# Mutating a minibinder against an XRE-family HTH domain

The target is an XRE-family helix-turn-helix (HTH) DNA-binding transcriptional regulator from Alphaproteobacteria, or possibly one domain of it.

Target sequence: MSLKAELGRAIRHHRERTGLTQLQLGEAIGRSLQAVGNIERGKSFPELETLEAIAHALDTPVREFFPREDPKSEDAMERILARVTALSPGEREWLDAVLAAILRRPEAQRRIS

Starting minibinder: MSEREREIVKAVVRLFEMAKERYVSELRELGFEEEAEEVEREAELLIRLAPSLPSDEALNILDYVLSSWAEVLREARRRAAAS

Co-folded model of the target and the binder:
């Protein structure tokens, strides 16, 4: 499923939870019923400003429209690496180091050696 | 925001930029211009969004988005092979 389809589904879910119709959401964000419908059906990807307006109208932080992939979160580094495997060996090494630091997130390193 | 969190967010932004360039390049090479432009638009939003997020949430969104872009490219490759 494409990113815009997943985003649209999440927006629809949160709109339905708030009880707003597509028309009411459109009025709240200054967009047509058709524009809201297209976003929710995954036919168009919103600009950031539109996404922020939707988030405000639904009282939902923008991050909530991007559902977490929950199982095997410890494998996130390997999933990211698999998706960018066209990187050069140096870029892969850099990415491995960055992701390892992020995922382990050590407390302040007093010294390296 | 702490210095470390700021560094992590910068890394997430750079990863979005790197991944975008590689997926866009491959999609265009295969002749899928509309899909390449879509990835560019999505990346533009995500690069602007990531600095406003906690670093673990920015990383989670990166993982989710890369999976989505990988599916787009896999489908494009399949369609190119079937032509």
């Amino acid at each position: 499923m494409s990113l815009k389809a997943e985003l649209g589904r999440a927006i629809r879910h949160h709109r339905e939870r708030t009880g707003l119709t597509q028309l009411q959401l459109g009025e709240a964000i200054g967009r047509s019923l058709q524009a809201v419908g297209n976003i929710e059906r995954g036919k168009s990807f919103p600009e950031l400003e539109t996404l922020e307006a939707i988030a405000h109208a639904l009282d939902t932080p923008v991050r909530e429209f991007f559902p977490r992939e929950d199982p095997k979160s410890e494998d996130a580094m390997e999933r990211i690496l698999a998706r960018v495997t066209a990187l050069s060996p140096g870029e892969r090494e850099w990415l491995d180091a960055v992701l390892a630091a992020i995922l382990r997130r050590p407390e302040a390193q007093r010294r390296i050696s | 925001m702490s210095e470390r969190e700021r560094e992590i967010v910068k890394a997430v932004v750079r990863l979005f930029e790197m991944a975008k360039e590689r997926y866009v390049s491959e999609l265009r090479e295969l002749g899928f211009e509309e899909e390449a432009e879509e990835v560019e638009r999505e990346a533009e939003l995500l690069i602007r969004l990531a600095p406003s997020l906690p670093s673990d949430e920015a990383l989670n969104i990166l993982d989710y988005v890369l999976s989505s872009w990988a599916e787009v490219l896999r489908e494009a490759r399949r369609r190119a092979a079937a032509s």

All structures and binding effects here come from computation rather than measurement.

## Step 1: L15K + M18I + E42S + E71K

In the binder's first helix, L15 rests on target W94 and L95, and M18 on target L87 and E91. Binder E42 meets target L3 and F45, while E71 hydrogen-bonds to target M1's backbone.

With these mutations, the binder is predicted to hold the target far less firmly, so the starting design remains the current lead. No reliable pose emerges. Placing lysine against a hydrophobic patch is one plausible cause.

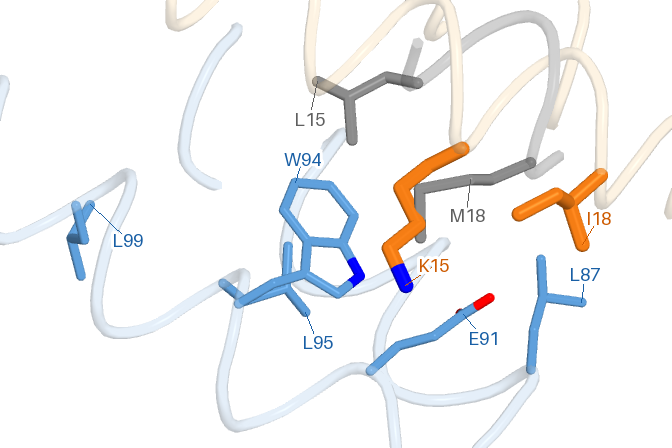
L15K + M18I near target L87, E91, W94 and L95, with old side chains gray, new ones orange and target residues blue. The close-ups each come from a single predicted structure, whose polar contacts are dashed; a bond that most other predictions lack is treated as absent in the text.

## Step 2: L53F

L53, in a binder loop, only grazes target R63. The computed verdict is destabilizing for binding, and the mutation is dropped. The new ring lies against target R63 and F66, while binder A70 loses target R83. Since other contacts also form, these shifts do not clearly explain the decline.

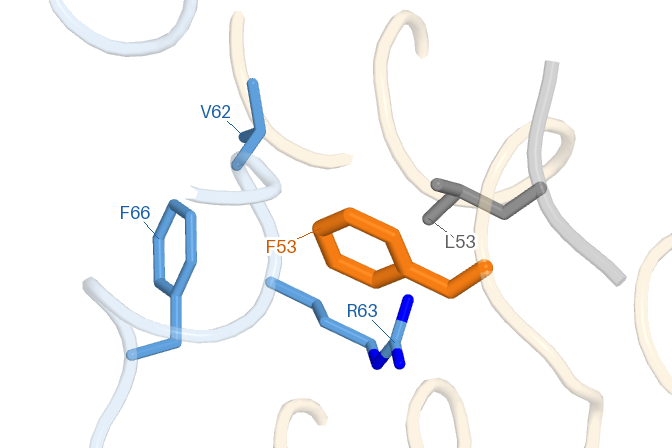
L53F beside target V62, R63 and F66.

## Step 3: I8V + E42D + D63E + L66Y

Binder I8 touches target I102, and E42 target L3 and F45. In helix 3, D63 forms a salt bridge with target R79, and L66 covers target I80 and R83.

Predicted affinity worsens sharply, and the set is discarded. With no trustworthy pose, the loss cannot be traced to a particular contact.

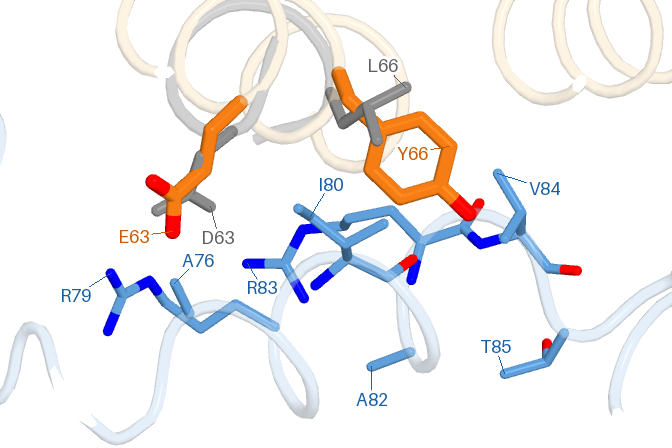
D63E + L66Y laid onto the earlier pose, near target R79, I80 and R83.

## Step 4: L45W

L45, in binder helix 2, sits among target F45, E47, L48 and L51. The modelled result is a regression from the current lead, so leucine stays. Tryptophan reaches target L7 and F66 and hydrogen-bonds to the P46 backbone, but leaves E47 and L48. Its bulk may displace its neighbors, as binder L46 loses target F66 and binder R48 loses target L48.

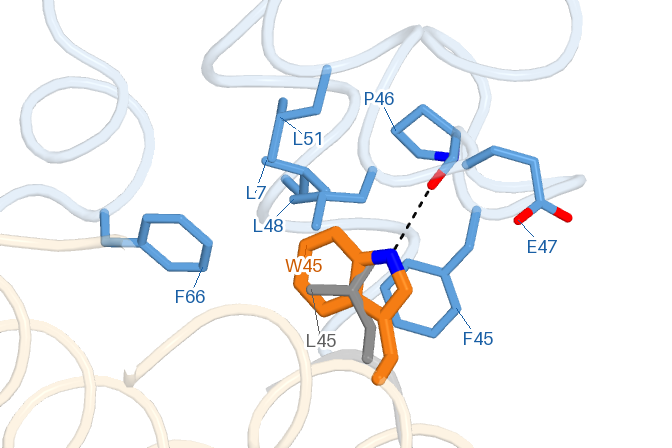
L45W among target L7, F45, P46, L51 and F66.

## Step 5: E38D

E38, in binder helix 2, leans on target K4 and pairs with its charge. With E38D, the binder is predicted to hold the target more firmly, and it becomes the current lead.

Aspartate keeps the salt bridge, and binder E42 gains a hydrogen bond to target K4's backbone, though some packing disappears elsewhere. The shorter acid may draw this part of the helix closer.

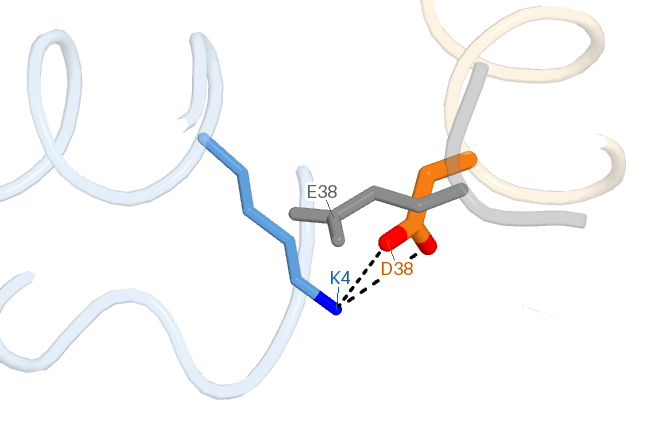
E38D next to target K4.

## Step 6: E26Q + E42A + L45K + L62V

Binder E26 has no steady partner, whereas E42 engages target L3, K4 and F45. L45 occupies the patch around target L48, and L62 touches target I80.

The computed verdict is strongly destabilizing, and nothing is kept. There is no dependable pose, but trimming E42 and L62 while adding charge at 45 could weaken several patches together.

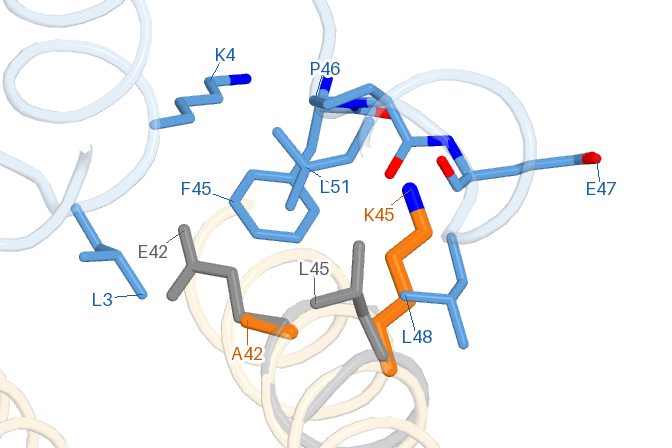
L45K + E42A laid onto the earlier pose, near target L3, K4, F45 and L48.

## Step 7: I61D

I61, in binder helix 3, rests against target F66. Predicted affinity falls steeply, so isoleucine stays. The variant cannot be placed with confidence. Aspartate probably pays heavily for shedding water beside an aromatic ring that cannot balance its charge.

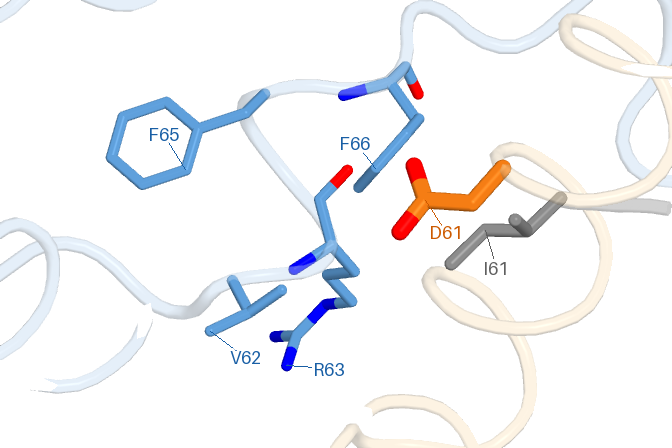
I61D laid onto the earlier pose, near target V62, R63 and F66.

## Step 8: E57Y

E57, early in binder helix 3, forms a salt bridge with target R63. The prediction is a large regression from the current lead, and tyrosine is rejected. It still touches target R63 but cannot pair with its charge, which likely explains the loss. Hydrogen bonds to target K4 and E6 also vanish.

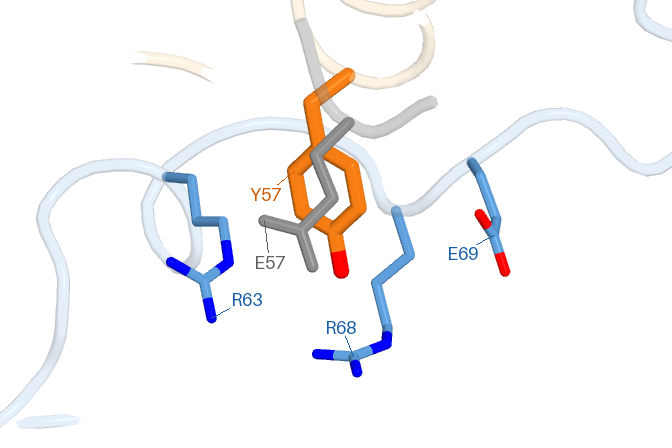
E57Y near target R63, R68 and E69.

## Step 9: E57D

The same partner of target R63 now becomes aspartate. With E57D, the binder is expected to hold the target about as firmly, and the current lead stands. Both packing and salt bridge survive, suggesting that charge matters more here than length.

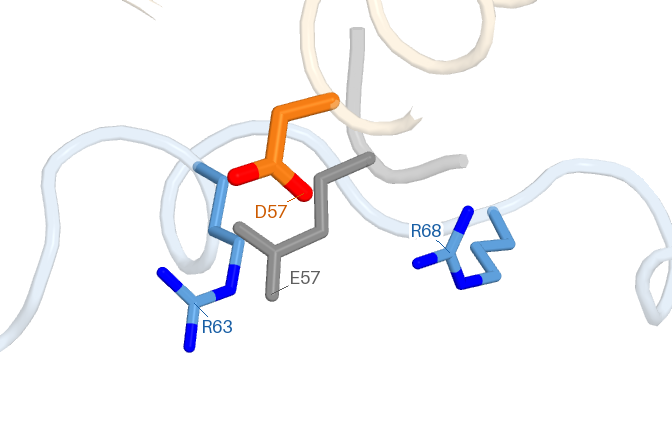
E57D beside target R63 and R68.

## Step 10: L45Q

Binder L45, which contacts target F45, E47, L48 and L51, becomes glutamine. The computed verdict is stabilizing for binding, and L45Q joins E38D in the current lead.

Glutamine stays against target F45 and E47 and hydrogen-bonds to the L48 backbone, while binder L46 gains target F45. Unlike tryptophan, this slim amide seems to satisfy the backbone without crowding its neighbors.

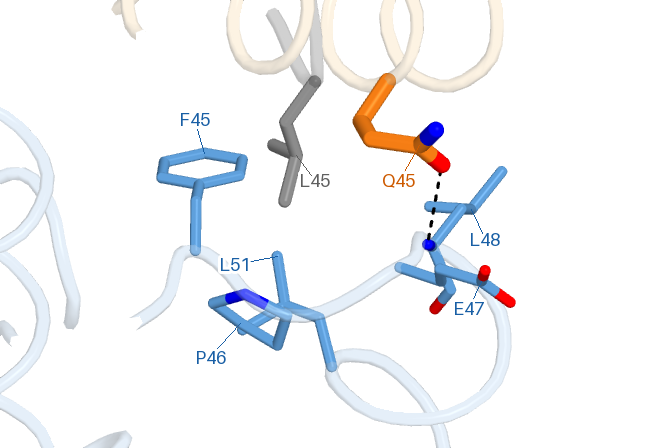
L45Q among target F45, E47 and L48.

## Step 11: R22K + R41Y + E57D + S68V

In the current lead, R22 hydrogen-bonds to target G90's backbone, R41 lacks a steady contact, and E57 pairs with target R63. S68 touches target L3 and hydrogen-bonds to its backbone and to target E6.

Predicted affinity improves, and all four mutations carry forward. K22 touches target R83 and hydrogen-bonds to target T85, Y41 meets target F45, and D57 keeps its bridge. V68 trades hydrogen bonds for packing against target M1, S2 and L3. Added nonpolar contact may help, but no single mutation can take the credit.

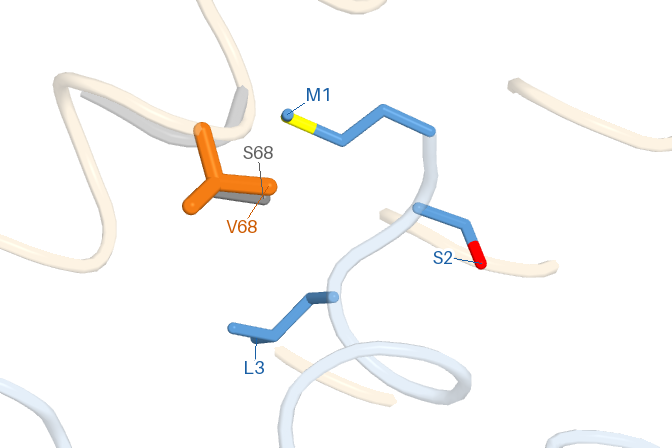
S68V near target M1, S2 and L3, with the old binder laid onto the new pose.

## Step 12: M18R + L49S + N60L + L66I

Binder M18 lies against target V84, L87 and E91, and L49 against target L48 and V62. N60 meets target R68, and L66 target I80 and R83.

This set is modelled as a regression from the current lead and is dropped. R18 swaps its packing for a salt bridge with target E91, S49 loses target V62, L60 shifts to target S73, and I66 keeps its partners. The lost hydrophobic contact may outweigh the new bridge.

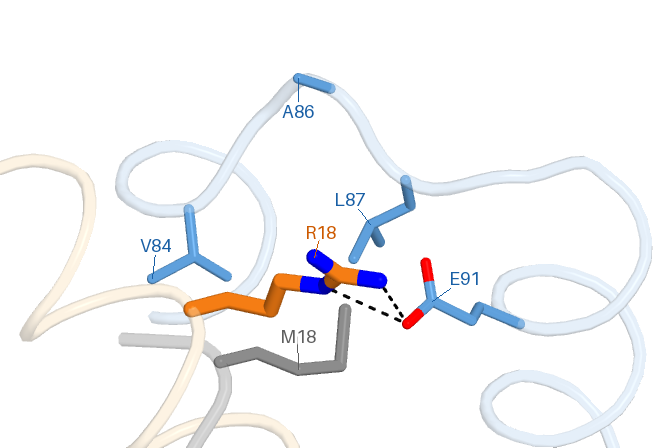
M18R near target V84, L87 and E91.

## Step 13: S67R

S67, in binder helix 3, just brushes target R83. With S67R, the predicted hold is about as firm, and serine is retained. Arginine bridges to target E69 and leans on target R83, but binder K22 loses that same R83, so the effects may cancel.

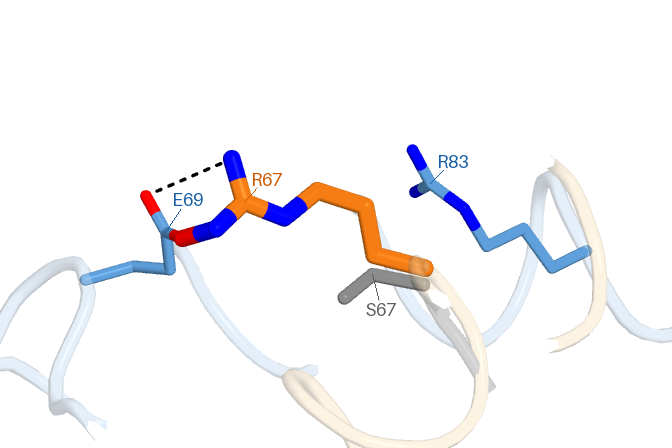
S67R beside target E69 and R83.

## Step 14: E71K

E71, further along binder helix 3, touches target M1. The computed verdict is neutral for binding, leaving the current lead unchanged. Lysine makes the same contact, so charge appears unimportant here. This hints that the other mutations drove the loss in step 1, although the background differs.

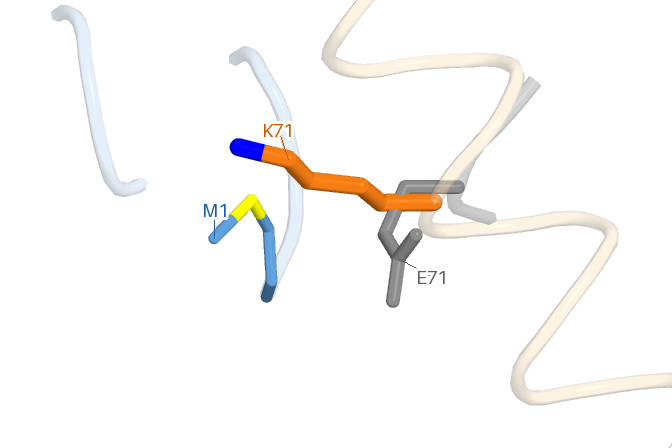
E71K next to target M1.

## Step 15: L46D

L46, in binder helix 2, nestles against target F45 and F66. Predicted affinity worsens greatly, and leucine stays. No credible pose is found. As at binder position 61, burying an acid against phenylalanine is the likely problem.

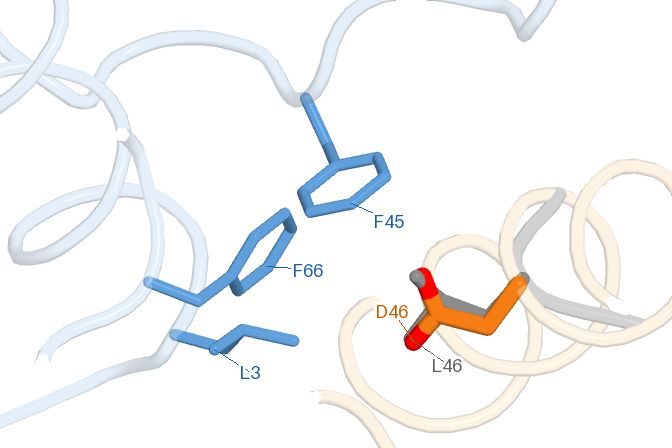
L46D laid onto the earlier pose, near target L3, F45 and F66.

## Step 16: E7D + E42D + R48L + L66Y

Binder E7 skims target V98, and E42 engages target L3, F45 and the K4 backbone. R48 touches target L48 and bridges to target E49, while L66 covers target I80 and R83.

The prediction is a large regression from the current lead, and the set is discarded. D7 has no steady contact, D42 exchanges the backbone hydrogen bond for a salt bridge with target K4, and Y66 keeps its partners. Binder L48 loses the bridge and most of its packing, one possible cause among several.

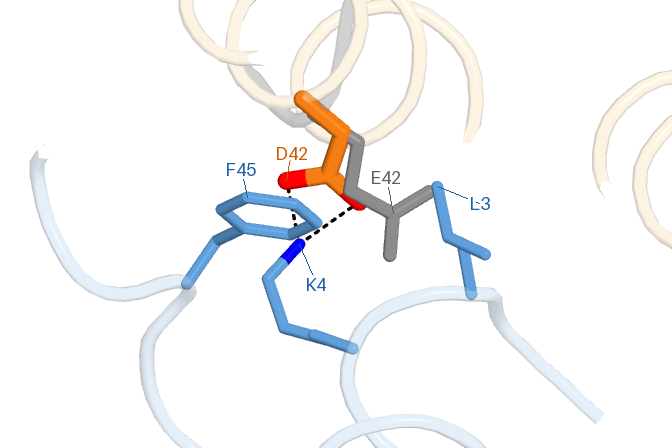
E42D near target L3, K4 and F45.

## The best design and what this target wants

The best design comes from step 11 and carries R22K + E38D + R41Y + L45Q + E57D + S68V. It is predicted to bind far better than the start, with a confidently modelled interface.

Final sequence: MSEREREIVKAVVRLFEMAKEKYVSELRELGFEEEAEDVEYEAEQLIRLAPSLPSDDALNILDYVLSVWAEVLREARRRAAAS

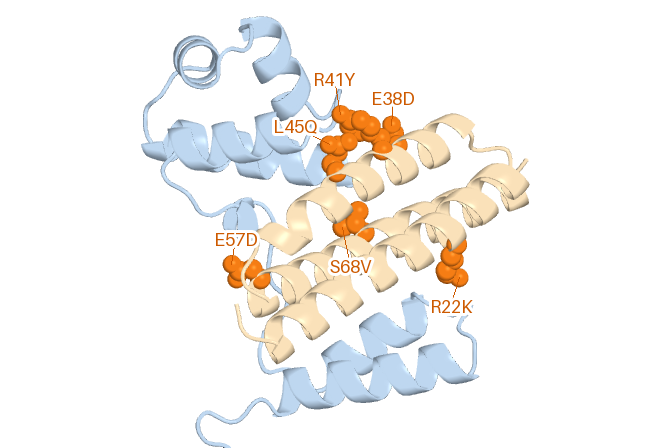
The final complex, with the target pale blue, the binder pale orange and mutated side chains as orange spheres.

The predictions favor hydrophobic side chains at binder positions 46 and 61, against the patch formed by target F45 and F66. Around it, they favor a short acid at 38 for target K4, either acid at 57 for target R63, and glutamine at 45 for target L48's backbone.

Nonpolar residues at binder positions 15, 18, 49, 62 and 66 also appear useful, as do binder K22, Y41, E42, R48 and V68, but these are tested only in combinations. Positions 67 and 71 tolerate the substitutions tried singly.

The predictions argue against acids facing the target's phenylalanine patch, bulky aromatics at binder positions 45 and 53, and giving up the negative charge at 57.